# Side-chain replacements in a minibinder against a tail assembly chaperone

The target is a tail assembly chaperone.

Target sequence: MSLFDQFETNAEKEAEGVEVQYAPNKDGTVPTFILSRMGKANKKYSKALDKASKPYARQLQLGTLAEETAENLFMGVFVKTVLKGWKNVRGRDGKDLPFTPENAMLVLKALPDLYDDLQDKARSAALFREEANEADAGKLTEVLAYLFDLAPVQNNVAKQMLRAGVELPETFANAPELRPGLQLYIEAFFELDSERTHNETLNPIPSSKIREYARDYELDEEQSEDLLYFIRILDGEHLKRLGKRLKDKMKHGPNTKRPSKPPRQSRR

Starting binder sequence: SLLLDITEIVNLIIFLRKWLEKGGPPSRQAIELNDELIELYRKHREKLSPDEKEQIRETSRKVNIQLPEGMRERRRRARR

Here is the predicted structure of the unmutated complex.
């Protein structure tokens, strides 16, 4: 094993990128842009952004940087880090335009709607979905685990507050933090869970109920697919924990010797 | 670093404003980016200028208004 094996693997992930295609040229060739993820996880992007922002540090901190200057700064970082290449891009003269940072700046400045769409796609979880969804699912299941281990009274209070869309009070300070966008999935899960009858508590939430929830809340197709994905993961974790608790109760009898108490959360 | 985080705040504000101008329902992506914006605000609250704080609050408010009205109303009714 060598450093080349490790570094080539990272370079292959960066070189692979995601292809984004647009309407064909007159000759039938397809303009294609190759994008890496735009965001904090992309170290090349973050390093370039930090370097590019240094000449404007005072204006950035004061909030006085002109928007045109900021957009040029961000576009420059985009073409050097996020935009990895292109195929079949033509200039105004109809001739093939080679991929260089200078040509990319010219194209994106001339076609601001294209630049906006490429940014949207480079930030899109759907294009890079597998890794982003796994991380988000992990955070959601951490919150579910915390709530599951609470004393029954505290668990009921927390579930009712989350169903109401209310942030948990500071008395739940040990709860794993969720960004507000993920909070919507926890809210939906507990609403769907509350609609299960007593006879259904050990059965999975039916996909038809999840889709009914999506329709009731007027979610579009992408939002609905994300809801289905996260609810199934949360429900799977929930049912696993319920099954284990029931199994433990049968093994040891009713757990009346140990009153419920809040789980302790390690900060290490 | 603070400078990098402030730079990303500016980038997120510009991106979300353009997304708001296009209209349409909130995407999961726009919600996630707004969440990142709020996280950066909370991390650096003491060091941000009043103008930056107001831009963040206004941007976040507009994004949050685009949550489907039916979802918010149904949750409020169910909880009464």
């Amino acid at each position: 094993m060598s450093l080349f094996d490790q570094f080539e693997t990272n370079a292959e992930k960066e070189a692979e990128g995601v292809e984004v295609q647009y309407a064909p040229n007159k000759d039938g060739t397809v303009p294609t842009f190759i994008l890496s993820r735009m965001g904090k996880a992309n170290k090349k992007y973050s390093k370039a952004l930090d370097k590019a922002s240094k000449p404007y540090a005072r204006q950035l901190q004061l909030g006085t940087l002109a928007e045109e200057t900021a957009e040029n700064l961000f576009m420059g970082v985009f073409v050097k880090t996020v935009l990895k290449g292109w195929k079949n891009v033509r200039g105004r003269d109809g001739k093939d335009l080679p991929f260089t940072p200078e040509n990319a700046m010219l194209v994106l400045k001339a076609l601001p709607d294209l630049y906006d769409d490429l940014q949207d796609k480079a930030r899109s979880a759907a294009l890079f979905r597998e890794e982003a969804n796994e991380a988000d699912a992990g955070k959601l299941t951490e919150v579910l685990a915390y709530l599951f281990d609470l004393a029954p009274v505290q668990n009921n209070v927390a579930k009712q507050m989350l169903r109401a869309g209310v942030e948990l009070p500071e008395t739940f300070a040990n709860a794993p933090e969720l960004r507000p966008g993920l909070q919507l999935y926890i809210e939906a899960f507990f609403e769907l869970d509350s609609e299960r009858t007593h006879n259904e508590t050990l059965n999975p939430i039916p996909s038809s109920k999840i889709r009914e929830y999506a329709r009731d809340y007027e979610l579009d197709e992408e939002q609905s697919e994300d809801l289905l994905y996260f609810i199934r993961i949360l429900d799977g974790e929930h049912l696993k924990r319920l099954g284990k608790r029931l199994k433990d109760k049968m093994k040891h009898g009713p757990n009346t010797k140990r009153p419920s108490k809040p789980p302790r959360q390690s900060r290490r | 670093s603070l400078l990098l985080d402030i730079t990303e705040i500016v980038n997120l504000i510009i991106f979300l404003r353009k997304w708001l101008e296009k209209g349409g329902p909130p995407s999961r992506q726009a919600i996630e980016l707004n969440d990142e914006l709020i996280e950066l605000y909370r991390k650096h609250r003491e060091k941000l200028s009043p103008d930056e704080k107001e831009q963040i609050r206004e941007t976040s408010r507009k994004v949050n208004i685009q949550l489907p009205e039916g979802m918010r109303e149904r949750r409020r009714r169910a909880r009464r």

All structures and binding outcomes here are computational predictions, and none has been measured.

## 1. L3Y + M71S

L3Y + M71S gives weaker predicted binding than the starting design, which serves as the first reference. In that design, binder Leu3 on helix 1 nestles among target Ser53, Lys54, Ala57 and Leu60, while binder Met71 on helix 4 grazes target Leu184.

The variant cannot be placed reliably on the target, so its contacts are unknown. Tyrosine may be too bulky for the leucine's site, or serine may give up useful nonpolar surface. Neither replacement is kept.

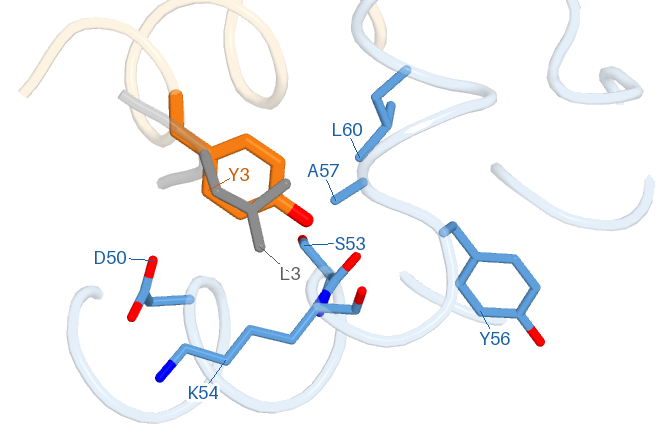
L3Y beside target Ser53, Lys54, Ala57 and Leu60, with the old side chain in gray, the new one in orange and target residues in blue. These views use one predicted model apiece and draw its polar contacts as dashes; the text follows the consensus of the predictions, so the two can differ.

## 2. D35E

With D35E, predicted binding is about the same. Binder Asp35, on helix 2, lies against target Arg179 and forms a salt bridge with it. Glutamate keeps the charge but is one methylene longer, and it finds no lasting partner. That the loss goes unpenalized suggests this bridge contributes little. The reference keeps Asp35.

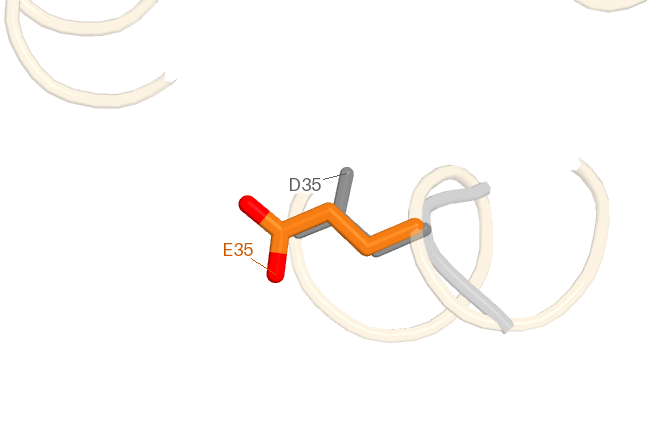
D35E, with the old binder overlaid on the new pose and no target residue near enough to draw.

## 3. F15T + E52I

Predicted binding becomes much stronger with F15T + E52I. On binder helix 1, Phe15 rests against target Gln119, Asp120 and Arg123, whereas the smaller Thr15 only brushes Arg123. On helix 3, Glu52 contacts target Gly63, and Ile52 reaches Gln61 as well. Nearby, binder Ser49 gains a hydrogen bond to the target's Gln61 backbone and a contact with Leu62, and binder Gln55 bonds to the target's Gly63 backbone.

Isoleucine may seat this region more closely against the target, and threonine may spare a polar patch an awkward aromatic neighbor. Their contributions cannot be separated. The variant becomes the reference.

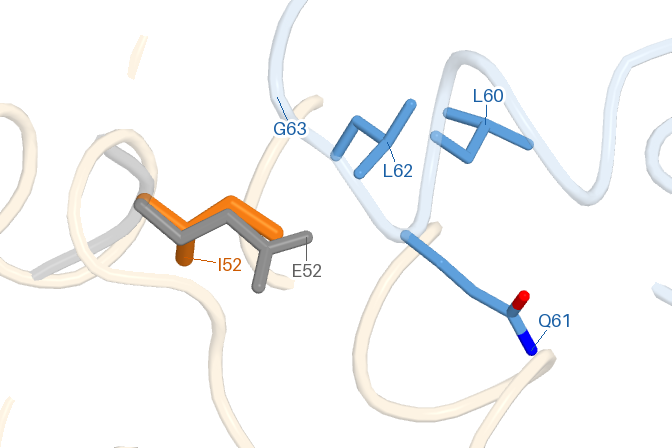
E52I near target Leu60, Gln61, Leu62 and Gly63, with the old binder overlaid on the new pose.

## 4. L4H + I31Y

L4H + I31Y leaves predicted binding essentially unchanged. Binder Leu4, on helix 1, touches target Leu49 and Asp50. Histidine trades Leu49 for Ser46 and hydrogen-bonds to Asp50. On binder helix 2, Ile31 has no consistent partner in the reference, while Tyr31 reaches target Gly181 and Leu184. The new contacts may merely offset the lost nonpolar one. The reference stands.

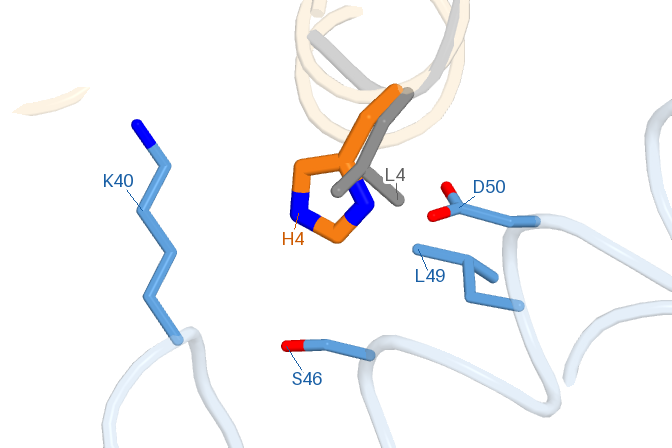
L4H among target Lys40, Ser46, Leu49 and Asp50.

## 5. L3F + L40I

The variant L3F + L40I is predicted to bind more weakly. Binder Phe3 meets the same target residues as Leu3: Ser53, Lys54, Ala57 and Leu60. On helix 2, binder Leu40 has a faint contact with target Lys40 that Ile40 lacks. The binder also moves, separating its Thr7 from target Ser53 and its Gln29 from target Ser124.

Both variants with an aromatic residue at position 3 fall behind, which suggests that leucine fits better, although each carries a second replacement. This pair is dropped.

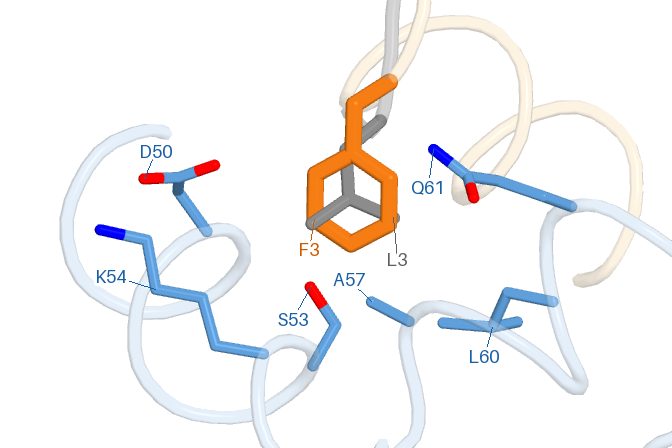
L3F near target Ser53, Lys54, Ala57 and Leu60, with the old binder superimposed on the new pose.

## 6. D5I + I31L

Predicted binding holds level with D5I + I31L. Neither aspartate nor isoleucine at binder position 5, on helix 1, engages the target consistently. On helix 2, Leu31 just reaches target Gln223, where Ile31 has no firm contact. The binder repositions, but both sites appear peripheral, and neither replacement is carried forward.

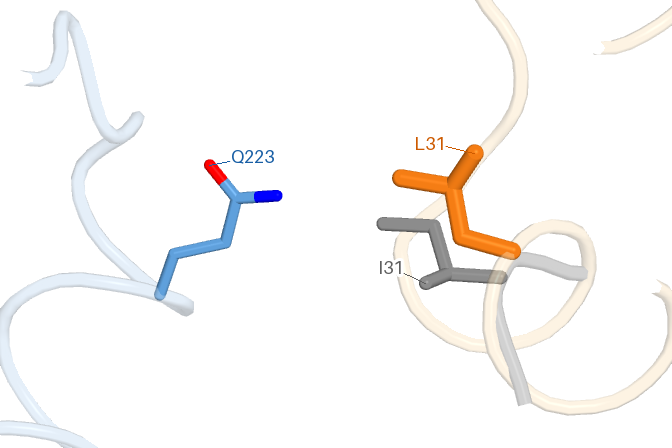
I31L and target Gln223, with the old binder overlaid on the new pose.

## 7. D5P + E8R

D5P + E8R makes no appreciable difference to predicted binding. Binder Glu8, on helix 1, hydrogen-bonds to target Tyr45, while Arg8 has no stable partner in the altered pose. Position 5 still makes no regular contact. Proline often disrupts helices, but is probably tolerated here because it lies near the helix's beginning. The reference is retained.

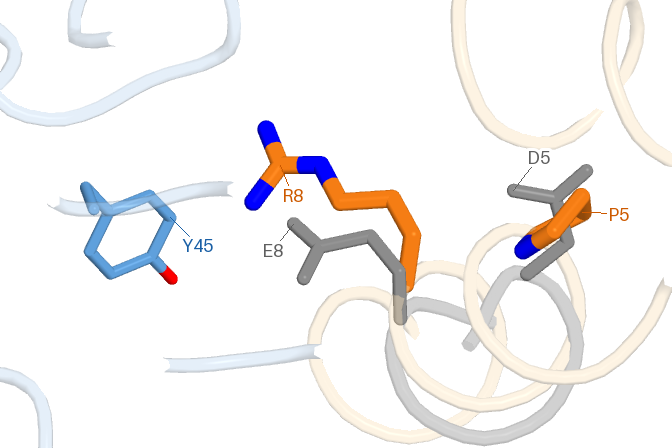
D5P + E8R with target Tyr45, the old binder superimposed on the new pose.

## 8. D51Y

After D51Y, predicted binding is comparable to that of the reference. Binder Asp51, on helix 3, skims target Leu62, Gly63 and Thr64. Tyrosine settles against Gly63, but binder Ser49 and Gln55 lose their hydrogen bonds to the target backbone. Better packing and lost bonds may cancel out, and Asp51 stays.

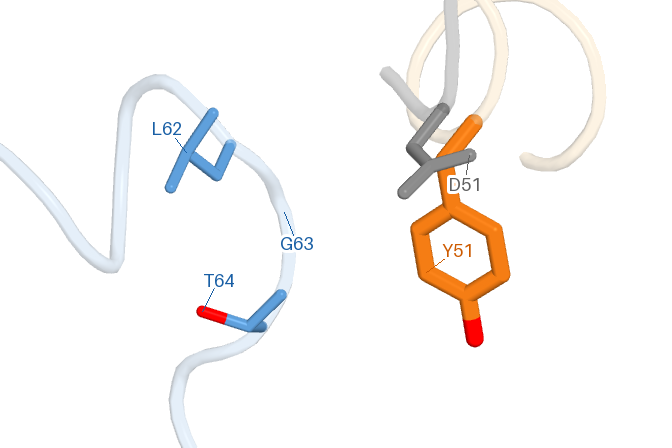
D51Y beside target Leu62, Gly63 and Thr64.

## 9. T7H + N11Y

Predicted binding is much weaker with T7H + N11Y. Both positions lie on the contact face of binder helix 1. Thr7 fits against target Leu49, Ser53 and Phe74, while His7 exchanges Phe74 for Leu60 and hydrogen-bonds to Ser53. Binder Asn11 touches target Phe74 and bonds to Tyr45. Tyr11 instead spreads across target Met38, Phe74, Gln119 and Arg123, bonding to Gln119.

Salt bridges appear from binder Lys22 to target Asp116 and from binder Glu36 to target Arg123. However, binder Leu3 loses target Lys54 and Leu60, and binder Leu4 loses target Asp50. One or both larger side chains plausibly lever the start of the helix out of place, at a cost the new contacts do not repay. The variant is set aside.

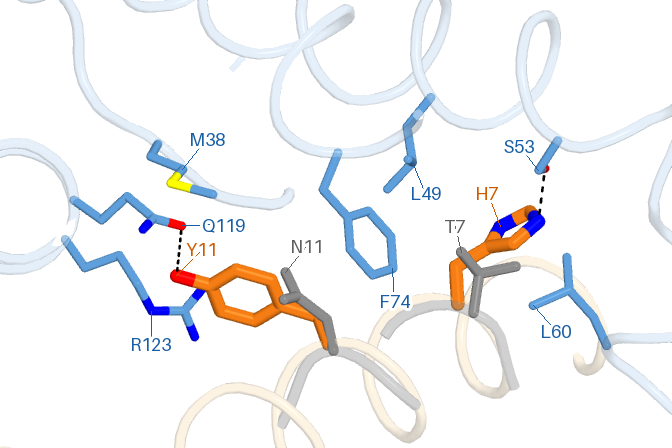
T7H + N11Y among target Leu49, Ser53, Phe74, Gln119 and Arg123, with the old binder overlaid on the new pose.

## 10. R28F + N64F

R28F + N64F has little effect on predicted binding. Binder positions 28, on helix 2, and 64, on helix 3, lack persistent target contacts in both the reference and the variant. The pose changes and binder Gln29 leaves target Ser124, but the added rings apparently find nowhere to settle. Neither is kept.

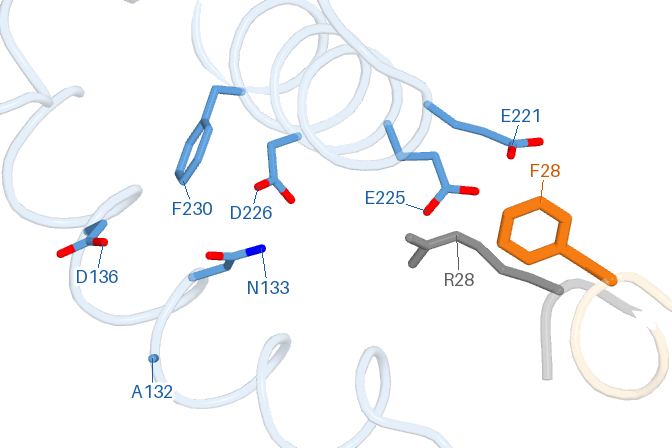
R28F with target residues including Asn133, Asp136, Asp226 and Phe230.

## 11. D5M + E8Q

With D5M + E8Q, predicted binding stays about where it is. Binder Met5, like Asp5, has no regular partner. Gln8 gives up the glutamate's hydrogen bond to target Tyr45 and lightly touches target Lys40 and Leu49. As the binder shifts, its Ser1 gains a hydrogen bond to target Asp50 and its Ile52 loses target Gln61. These small exchanges seem to balance, and the reference remains.

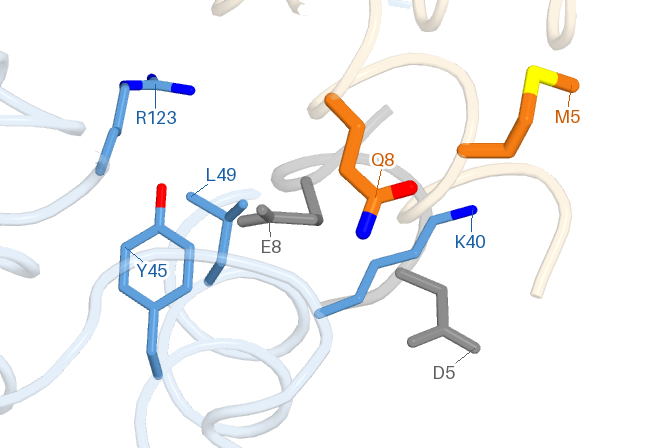
D5M + E8Q near target Lys40, Tyr45, Leu49 and Arg123.

## 12. R74Q

R74Q is neutral for predicted binding. At this position on binder helix 4, neither arginine nor glutamine holds a target contact in the compared models, which may explain why removing the charge matters so little. Arg74 is retained.

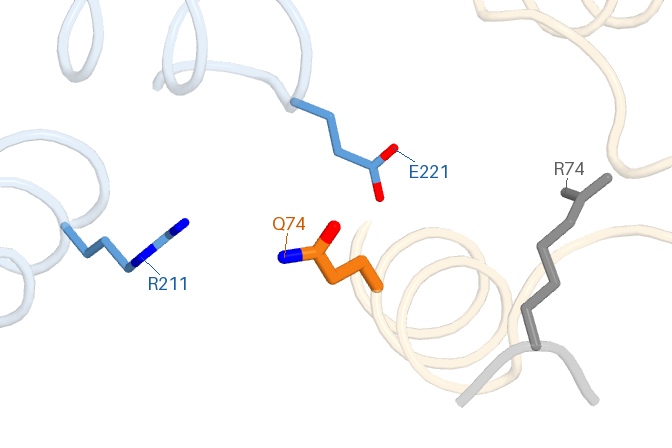
R74Q with target Arg211 and Glu221, the old binder superimposed on the new pose.

## 13. V10M + P68A

No clear change in predicted binding follows V10M + P68A. Binder Val10, on helix 1, sits against target Leu60 and Phe74, while methionine keeps only Phe74. Binder loop position 68 is unengaged with either residue. Elsewhere, binder Lys22 gains a salt bridge to target Asp116, and binder Gln29 parts from target Ser124. Position 10 seems to accept a longer, flexible nonpolar chain, but the variant is not adopted.

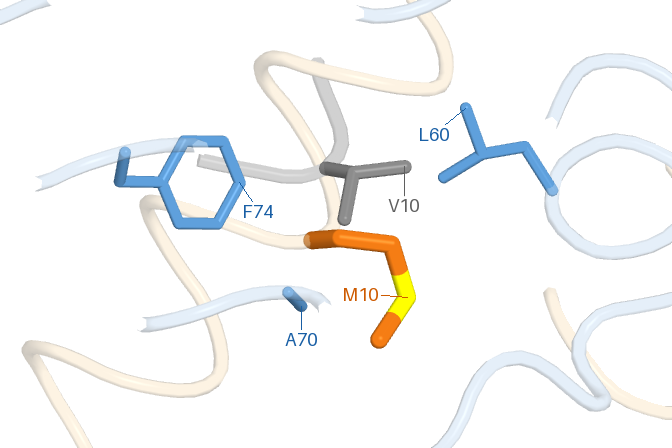
V10M beside target Leu60, Ala70 and Phe74.

## 14. R72M

The R72M variant roughly matches the reference in predicted binding. Neither side chain at this site on binder helix 4 makes a lasting target contact. The binder moves and its Gln29 again loses target Ser124, a contact that appears dispensable. The reference keeps Arg72.

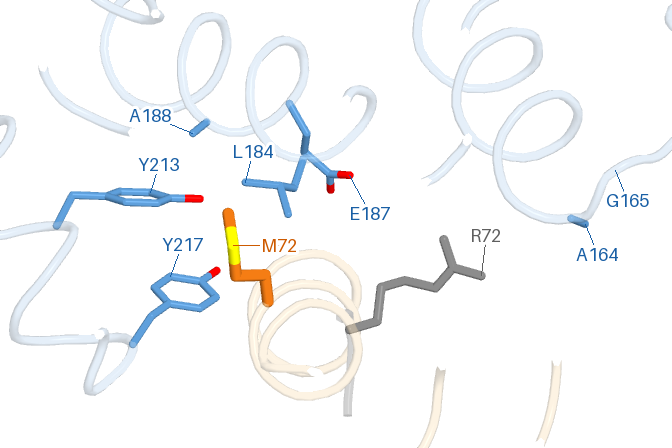
R72M with target residues including Leu184, Glu187, Tyr213 and Tyr217.

## 15. D51K

D51K makes predicted binding stronger. Where binder Asp51 only skims target Leu62, Gly63 and Thr64, lysine lies against Gly63. Tyrosine makes that contact too without benefit, so it cannot be the whole explanation. Lysine's flexible chain may reach the target loop without disturbing the neighboring backbone hydrogen bonds, and the reversed charge might also help, though no salt bridge appears. This variant becomes the reference.

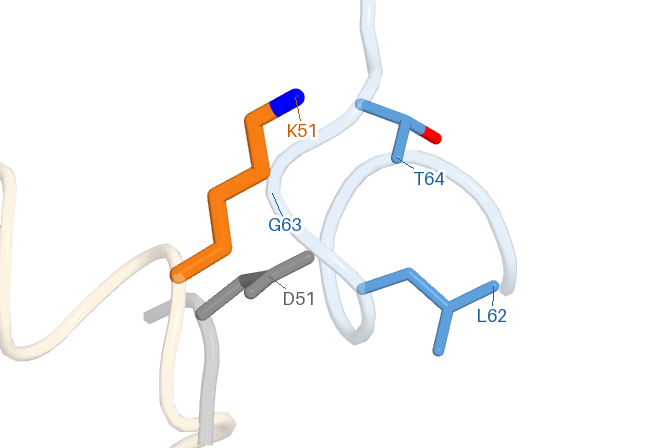
D51K beside target Leu62, Gly63 and Thr64.

## 16. E8L + W19K

Predicted binding is stronger with E8L + W19K, both on binder helix 1. In the current reference, Glu8 forms a salt bridge with target Arg123. Leu8 instead rests against target Lys40 and Leu49. Binder Trp19 has no stable contact, whereas Lys19 pairs with target Asp120. In addition, binder Ser1 hydrogen-bonds to target Asp50, and binder Arg28 meets target Glu222 while nearing the like-charged Arg129. Binder Ile14 loses target Phe74.

Leucine may suit the nonpolar surface around target Leu49 better than the arginine or glutamine tried at position 8, and Lys19 complements an acidic patch. Either or both could account for the gain, and both are kept.

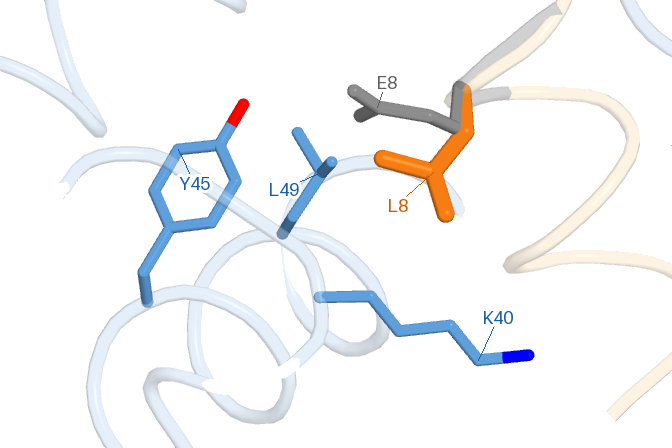
E8L near target Lys40, Tyr45 and Leu49, with the old binder overlaid on the new pose.

## The best design

Variant 16 ranks highest, carrying E8L + F15T + W19K + D51K + E52I. Its predicted binding is much stronger than that of the starting design, and its interface is modelled with confidence.

Final binder sequence: SLLLDITLIVNLIITLRKKLEKGGPPSRQAIELNDELIELYRKHREKLSPKIKEQIRETSRKVNIQLPEGMRERRRRARR

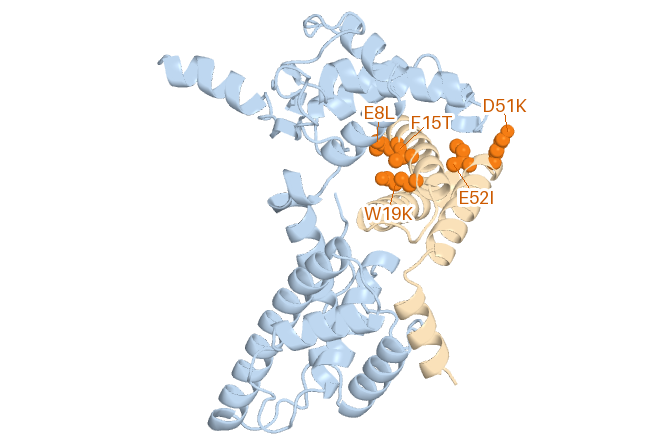
The whole final complex, with the target in pale blue, the binder in pale orange and side chains that differ from the start as orange spheres.

## What this target wants from a binder

The predictions favor a binder helix 1 that presents compact or aliphatic side chains to the target surface around Leu49, Ser53, Leu60 and Phe74. Binder Leu3, Leu4, Ile6, Leu8 and Val10 supply nonpolar packing, while the small polar Thr7 and Asn11 add hydrogen bonds. Farther along, the favored design has a small threonine at position 15 and positive charges facing acidic residues: binder Arg17 pairs with target Glu67, Lys18 with target Glu71 and Asp116, and Lys19 with target Asp120.

At target Gln61 to Gly63, the models favor lysine at binder position 51, the only gain traced to a single replacement, alongside a nonpolar Ile52 and a Ser49 that bonds to the target backbone. Binder helices 2 and 4 add salt bridges in the final model, but no variant altering them improves predicted binding.

The predictions argue against large rings at binder position 3 and at positions 7 and 11 together, with the caveat that this evidence comes from paired replacements. Extra contacts appear worthwhile only when they leave the start of helix 1 seated.